The starting design is an antibody Fv modelled against ribonuclease P protein component 4 from the Asgard group.

Target: MPNNERSPQRTRKRKNRKHRFQVLSQEDYEAQIVSLLKKADEIISKDMDKAQQFAKQARKIQMKTRIKFPPEWKKRFCKHCRTFLYPGINCRVRLSSTNRVIAIKCNHCNKYTRIPYYRSKEAKNELQY

Starting design: VH: QVQLQESGPGLVKPSETLSLTCTVSGFPVSKSYWHWVRQAPGKGLEWLGVIDTKGRTEYNTPFTSRLTISVDTSKNQFSLKLSSVTAADTAVYYCARLSSGNGTHWGQGTLVTVSS VL: EIVLTQSPDFQSVTPKEKVTITCRASQSVLFPLHWYQQKPDQSPKLLIKHADELASGIPSRFSGSGSGTDFTLTINSLEAEDAATYYCQQTYDSPVTFGQGTKLEIK

Folding the sequences together gives this model.
């Protein structure tokens, strides 16, 4: 008879990683994430390291709680290195009408993220940081 | 306008079950997270557990085998049962809402004494 | 489990003076660190939420600061009514935990 027993340690690890209880509501944790991101936004021109600490903690809370990250803040993180981005300070944003994209260059890792757009007042407002 | 009020027996014999009810006024019990916290005489605050909006619970590690928190939506109440009590379970018991966005609310507390 | 250690355990203070109470977390807790005041035979009362946000109806002589593992509650110009026990609390991770408390008395 073949022995198909798997390690009990592997089974426990999967259960523990999937079973996480939040002690506060998702609304409470979302408010905290937004508060931290606003703090990061306010201080980044004066203290880059502290701004990145606030943004990192917001991401830690989001990953722990698995709530949906606020959509207006999602583009404020580099897809490649996860650095919190502020246009004109640590990233560069340009509109490429030829390719119909918004190109974001992260100055920390020097990589680009490209976001499709269509010409509208809404798209123009998103570029005004 | 959210108010919490604990109720239940003030005296429980050792080895029996401590049972308390929190009556919620001004907010639906099904729409928030509700906590139990206790304080032994002259001691600090100790968190016991929480029940979420779907009836799921999380208990502090020492209490996982003895503690049950439940909700009665028809009476707008939530409850605590602590089995196999000893003198170490003598405390003031608080029900609480610990929301930072919707406000923090505590009941006035009820002393439960475990004695023969 | 995140352990919160307060300092001092007890302090006797002259009115009008500045009081500083500290809370040290065993792990980094950036945001959900809160401060409560409790008077004898009363429920805890929220003073400061999220390390530095004054709760509604709390006098401006109370303030909070700190980040990471080190947090401070400050009472500028202590009043007689501030005699109480003070607790820090974290709601970042399960279980919810409290500091052991700091009792303030008036000289």
């Amino acid at each position: 008879m073949p022995n198909n027993e798997r390690s009990p340690q592997r089974t426990r690890k999967r259960k523990n990683r999937k079973h996480r209880f939040q002690v506060l509501s998702q609304e409470d944790y979302e408010a905290q994430i937004v508060s931290l991101l606003k703090k990061a936004d306010e201080i980044i021109s004066k203290d880059m390291d502290k701004a990145q600490q606030f943004a990192k903690q917001a991401r830690k809370i989001q990953m722990k709680t698995r709530i949906k990250f606020p959509p207006e803040w999602k583009k404020r993180f580099c897809k490649h290195c996860r650095t919190f981005l502020y246009p004109g300070i640590n990233c560069r944003v340009r509109l490429s009408s030829t390719n119909r994209v918004i190109a974001i260059k992260c100055n920390h890792c020097n990589k680009y993220t490209r976001i499709p757009y269509y010409r509208s007042k809404e798209a123009k407002n998103e570029l005004q940081y | 306008q959210v108010q919490l009020q604990e109720s239940g027996p003030g005296l429980v014999k050792p080895s029996e079950t401590l049972s308390l009810t929190c009556t919620v006024s001004g907010f639906p019990v099904s729409k928030s997270y509700w906590h139990w916290v206790r304080q032994a005489p002259g001691k600090g605050l100790e968190w016991l557990g929480v029940i979420d909006t779907k009836g799921r619970t999380e208990y502090n590690t020492p209490f996982t085998s003895r503690l049950t928190i439940s909700v009665d939506t028809s009476k707008n109440q939530f409850s605590l049962k602590l089995s196999s009590v000893t003198a170490a379970d003598t405390a003031v018991y608080y029900c609480a809402r610990l929301s930072s966005g919707n406000g923090t609310h505590w009941g006035q507390g009820t002393l439960v004494t475990v004695s023969s | 489990e995140i352990v919160l250690t307060q300092s001092p355990d007890f302090q006797s203070v002259t009115p009008k003076e500045k009081v500083t109470i500290t809370c040290r977390a065993s792990q980094s807790v950036l945001f959900p660190l809160h401060w409560y005041q409790q008077k004898p035979d009363q429920s805890p009362k929220l003073l400061i939420k999220h390390a530095d946000e004054l709760a509604s109806g709390i006098p401006s002589r109370f303030s909070g600061s700190g980040s990471g593992t080190d947090f401070t509650l400050t009472i500028n110009s202590l009043e007689a009514e501030d005699a109480a026990t003070y607790y820090c609390q974290q709601t970042y991770d399960s279980p919810v935990t409290f500091g052991q408390g700091t009792k303030l008395e008036i000289k």

Binder residues are marked HC (heavy chain) or LC (light chain) and numbered sequentially along each chain; unmarked residues are the target's. The HC cradles a target loop from Phe21 to Ser25 and hydrogen-bonds to Asp28. The LC mostly covers the neighbouring helices, with salt bridges from LC Asp52 to Lys39 and from LC Asp93 to Lys64. All structures and mutation effects here are computed predictions, not measurements.

## Trial 1: LC L30W

LC Leu30, in CDR-L1, rests against Gln57. If we introduce L30W, should we expect improvement?

Result: No, expect a decline. The variant cannot be placed reliably on the target, so its contacts offer no explanation.

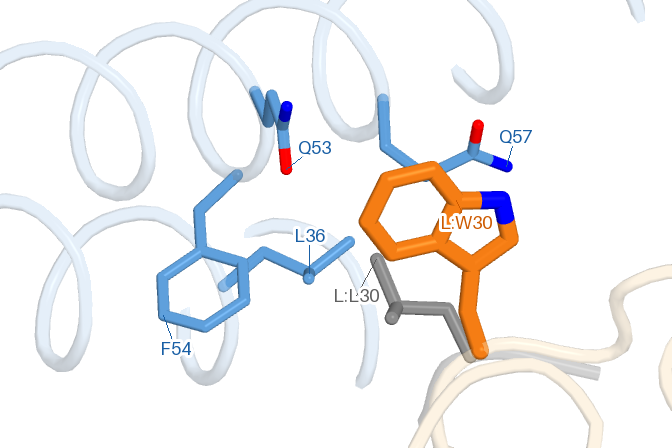
LC L30W, with the old side chain gray, the new one orange, and target Leu36, Gln53, Phe54 and Gln57 blue. Each close-up shows one of several predicted models, with close polar atoms joined by dashes; the text counts only contacts that most of the models share.

## Trial 2: LC F31Q

LC Phe31 lies against helical Gln32 and Leu36. Is the binder worse after F31Q?

Result: No, it is predicted to bind better and becomes the current lead. Glutamine keeps only the Leu36 contact, and LC Tyr92 leaves Ile61. A flexible amide may suit this partly polar surface better than an aromatic ring.

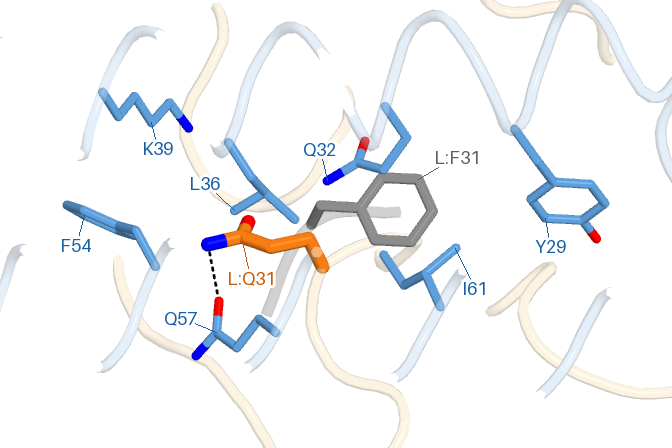
LC F31Q among Gln32, Leu36, Lys39 and Phe54.

## Trial 3: LC L30W

LC Leu30 now touches Lys60 and Ile61. Say we engineer L30W into this background: gain, loss or no real change?

Result: No real change is predicted, and the current lead stays. Tryptophan meets Gln57 and Lys60, apparently an even trade. The contrast with trial 1 suggests that its effect depends on its neighbours.

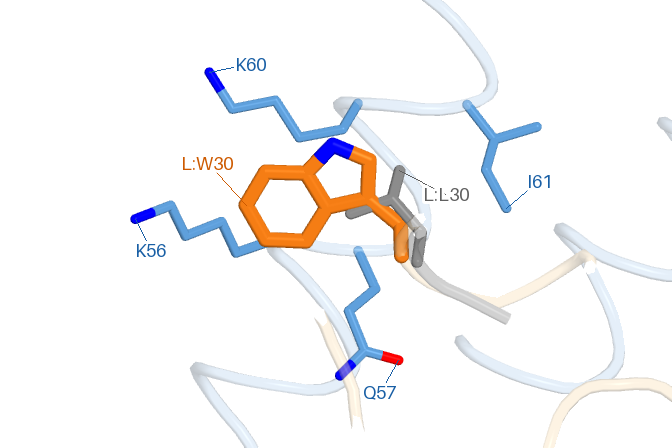
LC L30W beside Lys56, Gln57, Lys60 and Ile61.

## Trial 4: HC Y33W

HC Tyr33, in CDR-H1, lies along Val23, Leu24 and Ser25. Should we expect Y33W to improve binding?

Result: No, expect a decline. Tryptophan keeps those contacts and adds Gln22, but LC His50 loses its hydrogen bond to Gln32. The larger ring may disturb the wider fit.

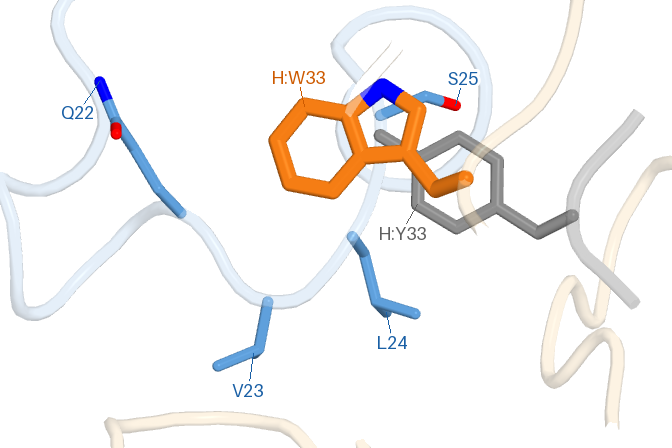
HC Y33W against Gln22, Val23, Leu24 and Ser25.

## Trial 5: LC L30D and LC T91V

LC Leu30 touches Lys60 and Ile61; LC Thr91, in CDR-L3, touches Leu24 and hydrogen-bonds through its backbone to Tyr29. Is the binder worse after L30D and T91V?

Result: No, predicted binding is about the same, and neither is kept. Aspartate meets Gln57 and Lys60, while valine, similar in shape to threonine, preserves both contacts. The pose shifts: LC His50 trades its Gln32 hydrogen bond for a backbone bond to Lys39, and HC Gly101 releases Asp28.

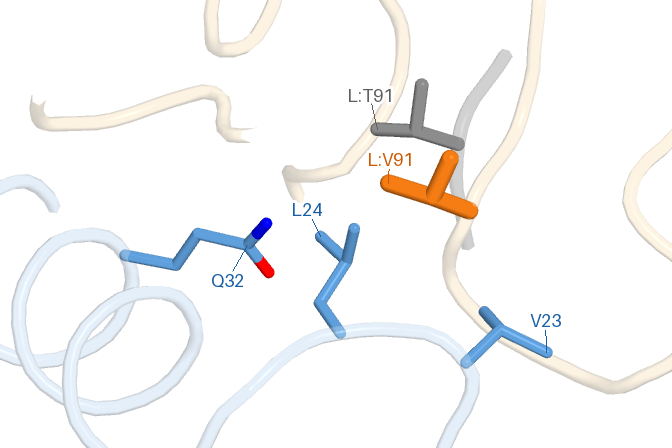
LC T91V near Val23, Leu24 and Gln32.

## Trial 6: HC G101A and LC L30D

HC Gly101, in CDR-H3, hydrogen-bonds through its backbone to Asp28; LC Leu30 touches Lys60 and Ile61. Say we make G101A and L30D: gain, loss or no real change?

Result: A predicted gain, and both enter the current lead. Alanine retains the bond and nestles against Glu27 and Asp28, while aspartate meets Gln57 and Lys60. HC Asn102 gains a hydrogen bond to Glu27, and LC His50 loses its bond to Gln32. The added methyl may improve packing, but this trial cannot separate the mutations.

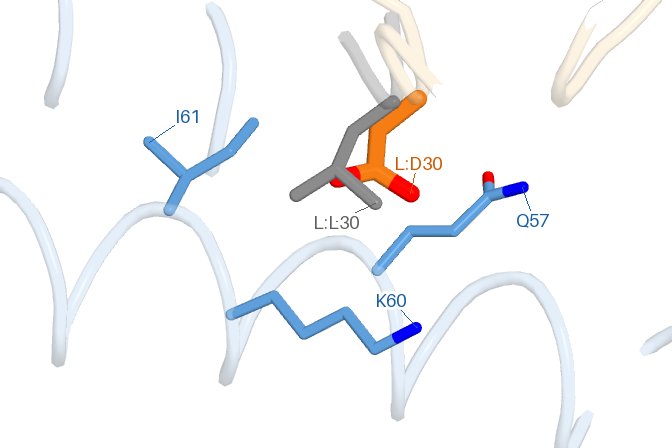
LC L30D beside Gln57, Lys60 and Ile61.

## Trial 7: HC S100T

HC Ser100 only grazes Asp28 and Gln32. If we introduce S100T, should we expect improvement?

Result: No, expect no meaningful change, so serine stays. Threonine hydrogen-bonds to Asp28 through its backbone, so its extra methyl probably contributes little.

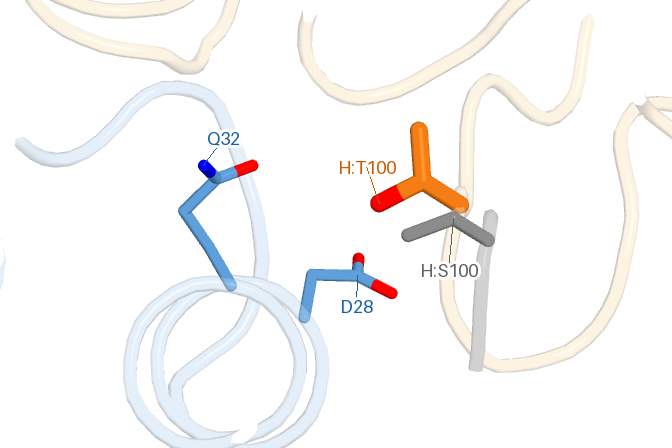
HC S100T near Asp28 and Gln32.

## Trial 8: HC S100T and LC D30L

HC Ser100 skims Asp28 and Gln32; LC Asp30 rests on Gln57 and Lys60. Is the binder worse than the current lead after S100T and D30L?

Result: No, modelled binding is about the same, and neither is kept. Threonine just brushes Asp28, and leucine adds Ile61. Read with trial 7, this suggests that leucine and aspartate serve similarly at LC position 30.

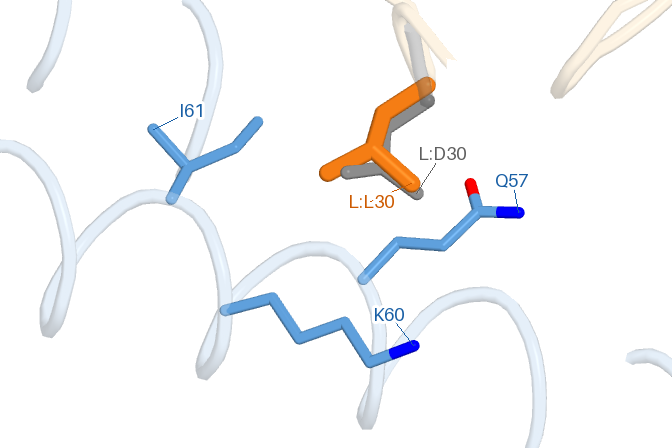
LC D30L beside Gln57, Lys60 and Ile61.

## Trial 9: HC V50Y and HC S99H

HC Val50, in CDR-H2, contacts Phe21, and HC Ser99 hydrogen-bonds to Asp28. Say we engineer V50Y and S99H: gain, loss or no real change?

Result: A large predicted loss, with no dependable binding position. Either larger side chain could crowd the interface.

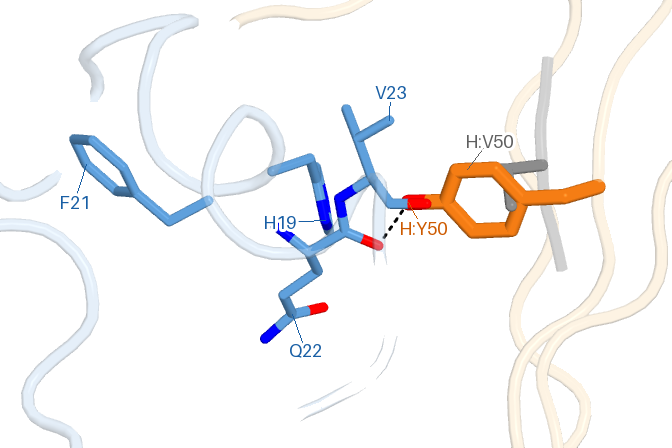
HC V50Y near His19, Phe21, Gln22 and Val23.

## Trial 10: HC Y33I and HC T57Y

HC Tyr33 spans Val23 to Ser25, while HC Thr57 scarcely reaches Phe21. Should we expect Y33I with T57Y to improve binding?

Result: No, expect a decline. Isoleucine misses Val23, and the new tyrosine still only grazes Phe21. Among backbone hydrogen bonds, HC Ser100 gains Asp28 and LC Thr91 loses Tyr29. Reduced loop coverage may contribute, though neither mutation is isolated.

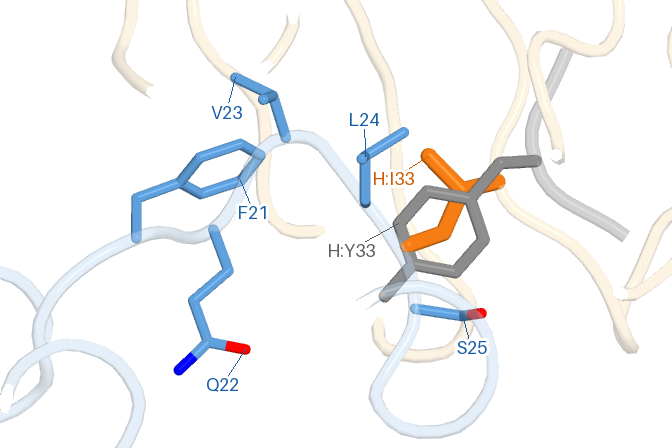
HC Y33I along the stretch from Phe21 to Ser25.

## Trial 11: HC Y33H and HC S100R

HC Tyr33 covers Val23 to Ser25; HC Ser100 brushes Asp28 and Gln32. Is the binder worse after Y33H and S100R?

Result: Yes, it is predicted to bind far worse. Histidine still touches Leu24 and Ser25 but trades Val23 packing for hydrogen bonds to the Gln22 and Val23 backbone. Arginine's backbone bonds to Asp28. These bonds may not repay lost packing or the burial of polar groups, and either mutation could be responsible.

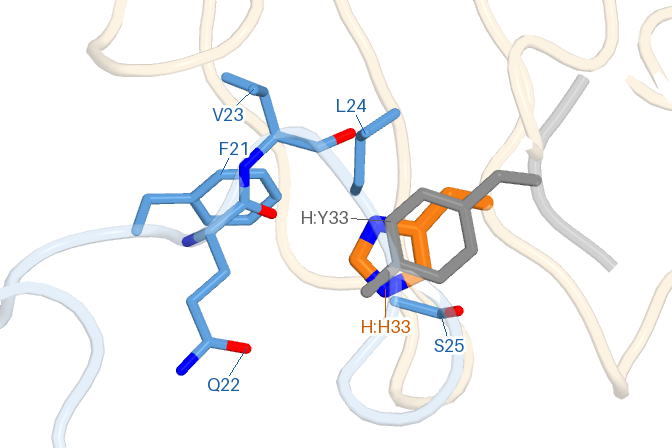
HC Y33H beside the stretch from Phe21 to Ser25.

## Trial 12: HC H35L

HC His35 hydrogen-bonds to the backbone of Val23. Say we make H35L: gain, loss or no real change?

Result: A large predicted loss, and the variant's placement is uncertain. Leucine's side chain cannot hydrogen-bond, which may leave the target backbone without a partner.

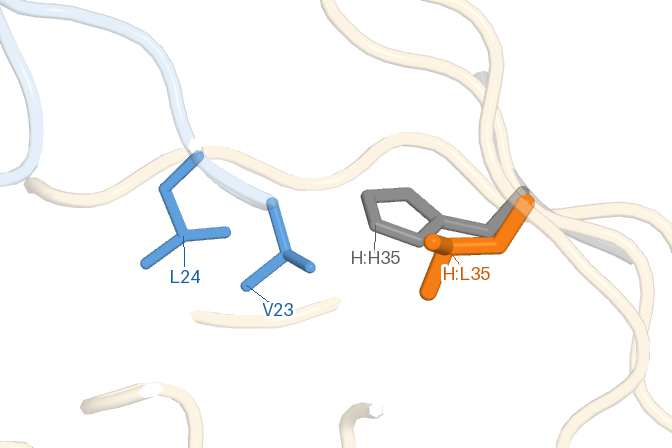
HC H35L near Val23 and Leu24, with the variant laid onto the earlier design's pose.

## Trial 13: LC Q31V and LC T91Y

LC Gln31 touches Leu36; LC Thr91 touches Leu24 and bonds through its backbone to Tyr29. Should we expect improvement from Q31V with T91Y?

Result: No, expect a steep decline. Those contacts persist, and tyrosine adds packing and a hydrogen bond with Gln32. However, hydrogen bonds from HC His35 to Val23 and from LC Tyr92 to Lys64 disappear, suggesting that the pair unsettles both chains' fit.

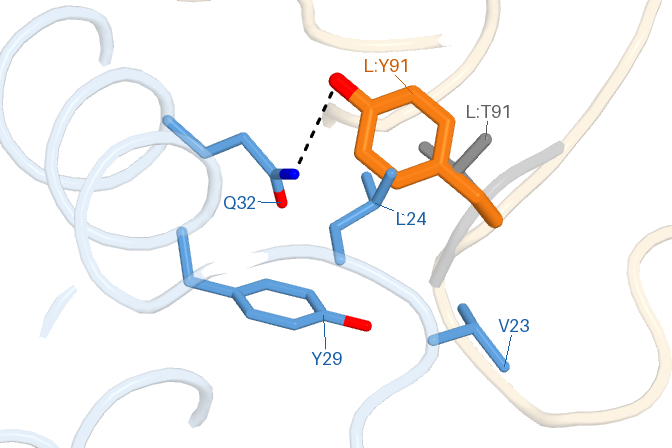
LC T91Y near Val23, Leu24, Tyr29 and Gln32, with the old binder laid onto the new pose.

## Trial 14: LC D30L and LC P32V

LC Asp30 touches Gln57 and Lys60; LC Pro32 touches Gln32 and Ile61. Is the binder worse after D30L and P32V?

Result: No, it is predicted to bind better and becomes the current lead. Leucine adds Ile61, and valine keeps proline's partners. New hydrogen bonds join LC Ser67 to Gln57 and the HC Ser100 backbone to Asp28. Replacing rigid proline may let CDR-L1 settle more comfortably, but P32V is not tested alone.

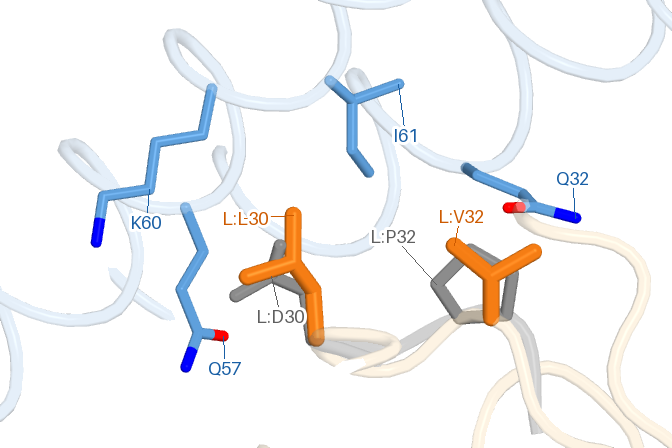
LC D30L and LC P32V beside Gln32, Gln57, Lys60 and Ile61.

## Trial 15: LC A55V

LC Ala55, in CDR-L2, makes no lasting target contact. Say we engineer A55V: gain, loss or no real change?

Result: No real change is predicted, and alanine stays. Valine also seems too distant to matter.

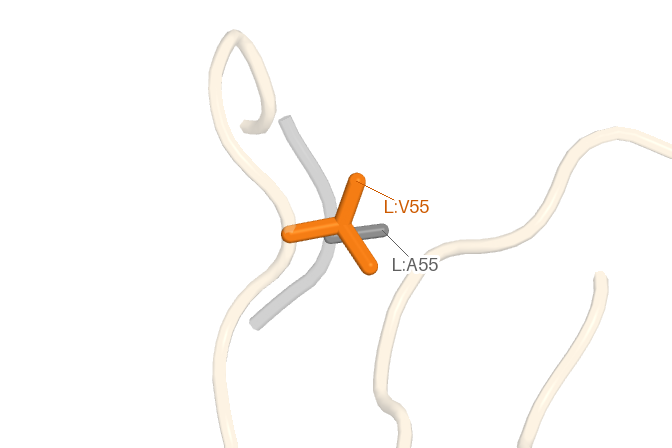
LC A55V, with no target residue near enough to draw.

## Trial 16: HC Y33V

HC Tyr33 lies along Val23, Leu24 and Ser25. If we introduce Y33V, should we expect improvement?

Result: No, expect a decline. Valine reaches only Ser25 and is probably too short to cover the loop. HC His35 settles against Val23 and LC Gln31 against Phe54, but LC Val32 loses Ile61, LC His50 loses Ala31, and LC Thr91 loses its Tyr29 bond.

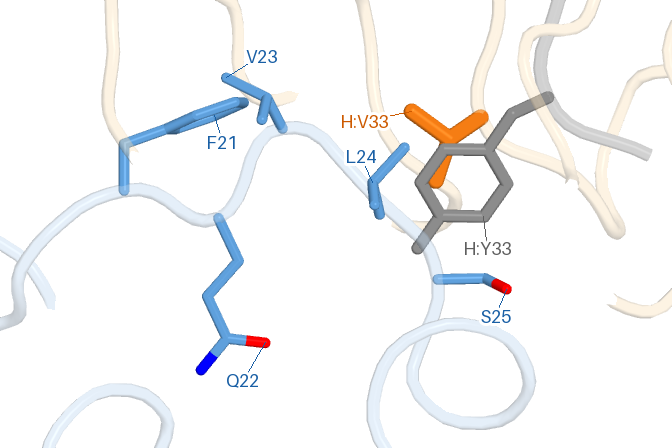
HC Y33V along the stretch from Phe21 to Ser25.

## Trial 17: HC S99Y

HC Ser99 hydrogen-bonds to Asp28. Is the binder worse than the current lead after S99Y?

Result: Yes, predicted binding is far worse. Tyrosine gives up that bond and leans on Leu24, while HC Ala101 loses its packing against Asp28 and LC His50 leaves Ala31. The ring probably cannot fit where serine's small hydroxyl meets the carboxylate.

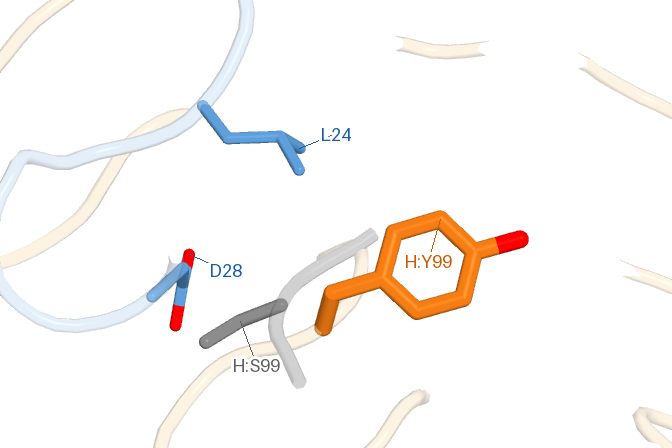
HC S99Y near Leu24 and Asp28, with the old binder laid onto the new pose.

## What this target wants

The best design comes from trial 14 and is predicted to bind far better than the start, with a confidently modelled interface. It carries HC G101A, LC F31Q and LC P32V, with LC Leu30 restored.

Final design: VH: QVQLQESGPGLVKPSETLSLTCTVSGFPVSKSYWHWVRQAPGKGLEWLGVIDTKGRTEYNTPFTSRLTISVDTSKNQFSLKLSSVTAADTAVYYCARLSSANGTHWGQGTLVTVSS VL: EIVLTQSPDFQSVTPKEKVTITCRASQSVLQVLHWYQQKPDQSPKLLIKHADELASGIPSRFSGSGSGTDFTLTINSLEAEDAATYYCQQTYDSPVTFGQGTKLEIK

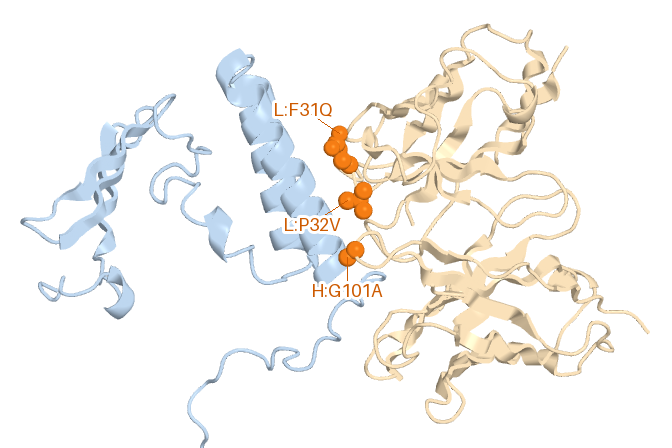
The final complex, with the target pale blue, the binder pale orange and side chains that differ from the start as orange spheres.

Along the target loop, the predictions favor HC Tyr33 over tryptophan or valine, with HC Val50 against Phe21 and both HC Trp47 and LC Val96 against Val23. They also favor polar HC His35 over leucine, although its hydrogen bond is not evident in the final model. Around Asp28 they favor small side chains: a hydroxyl at HC Ser99, and HC Ala101 offering a methyl beside its backbone bond.

On the helices, they favor polar LC Gln31, which in the final model touches Leu36 and hydrogen-bonds to Lys39, and the aliphatic pair LC Leu30 and LC Val32 against Ile61. The salt bridges from LC Asp52 and LC Asp93 persist, though no trial probes them.

LC positions 30 and 55 and HC position 100 tolerate some substitution. The predictions argue against bulk at HC position 99 and, less certainly because those mutations come in pairs, at HC position 50 and LC position 91. Extra contacts alone do not ensure better predicted binding.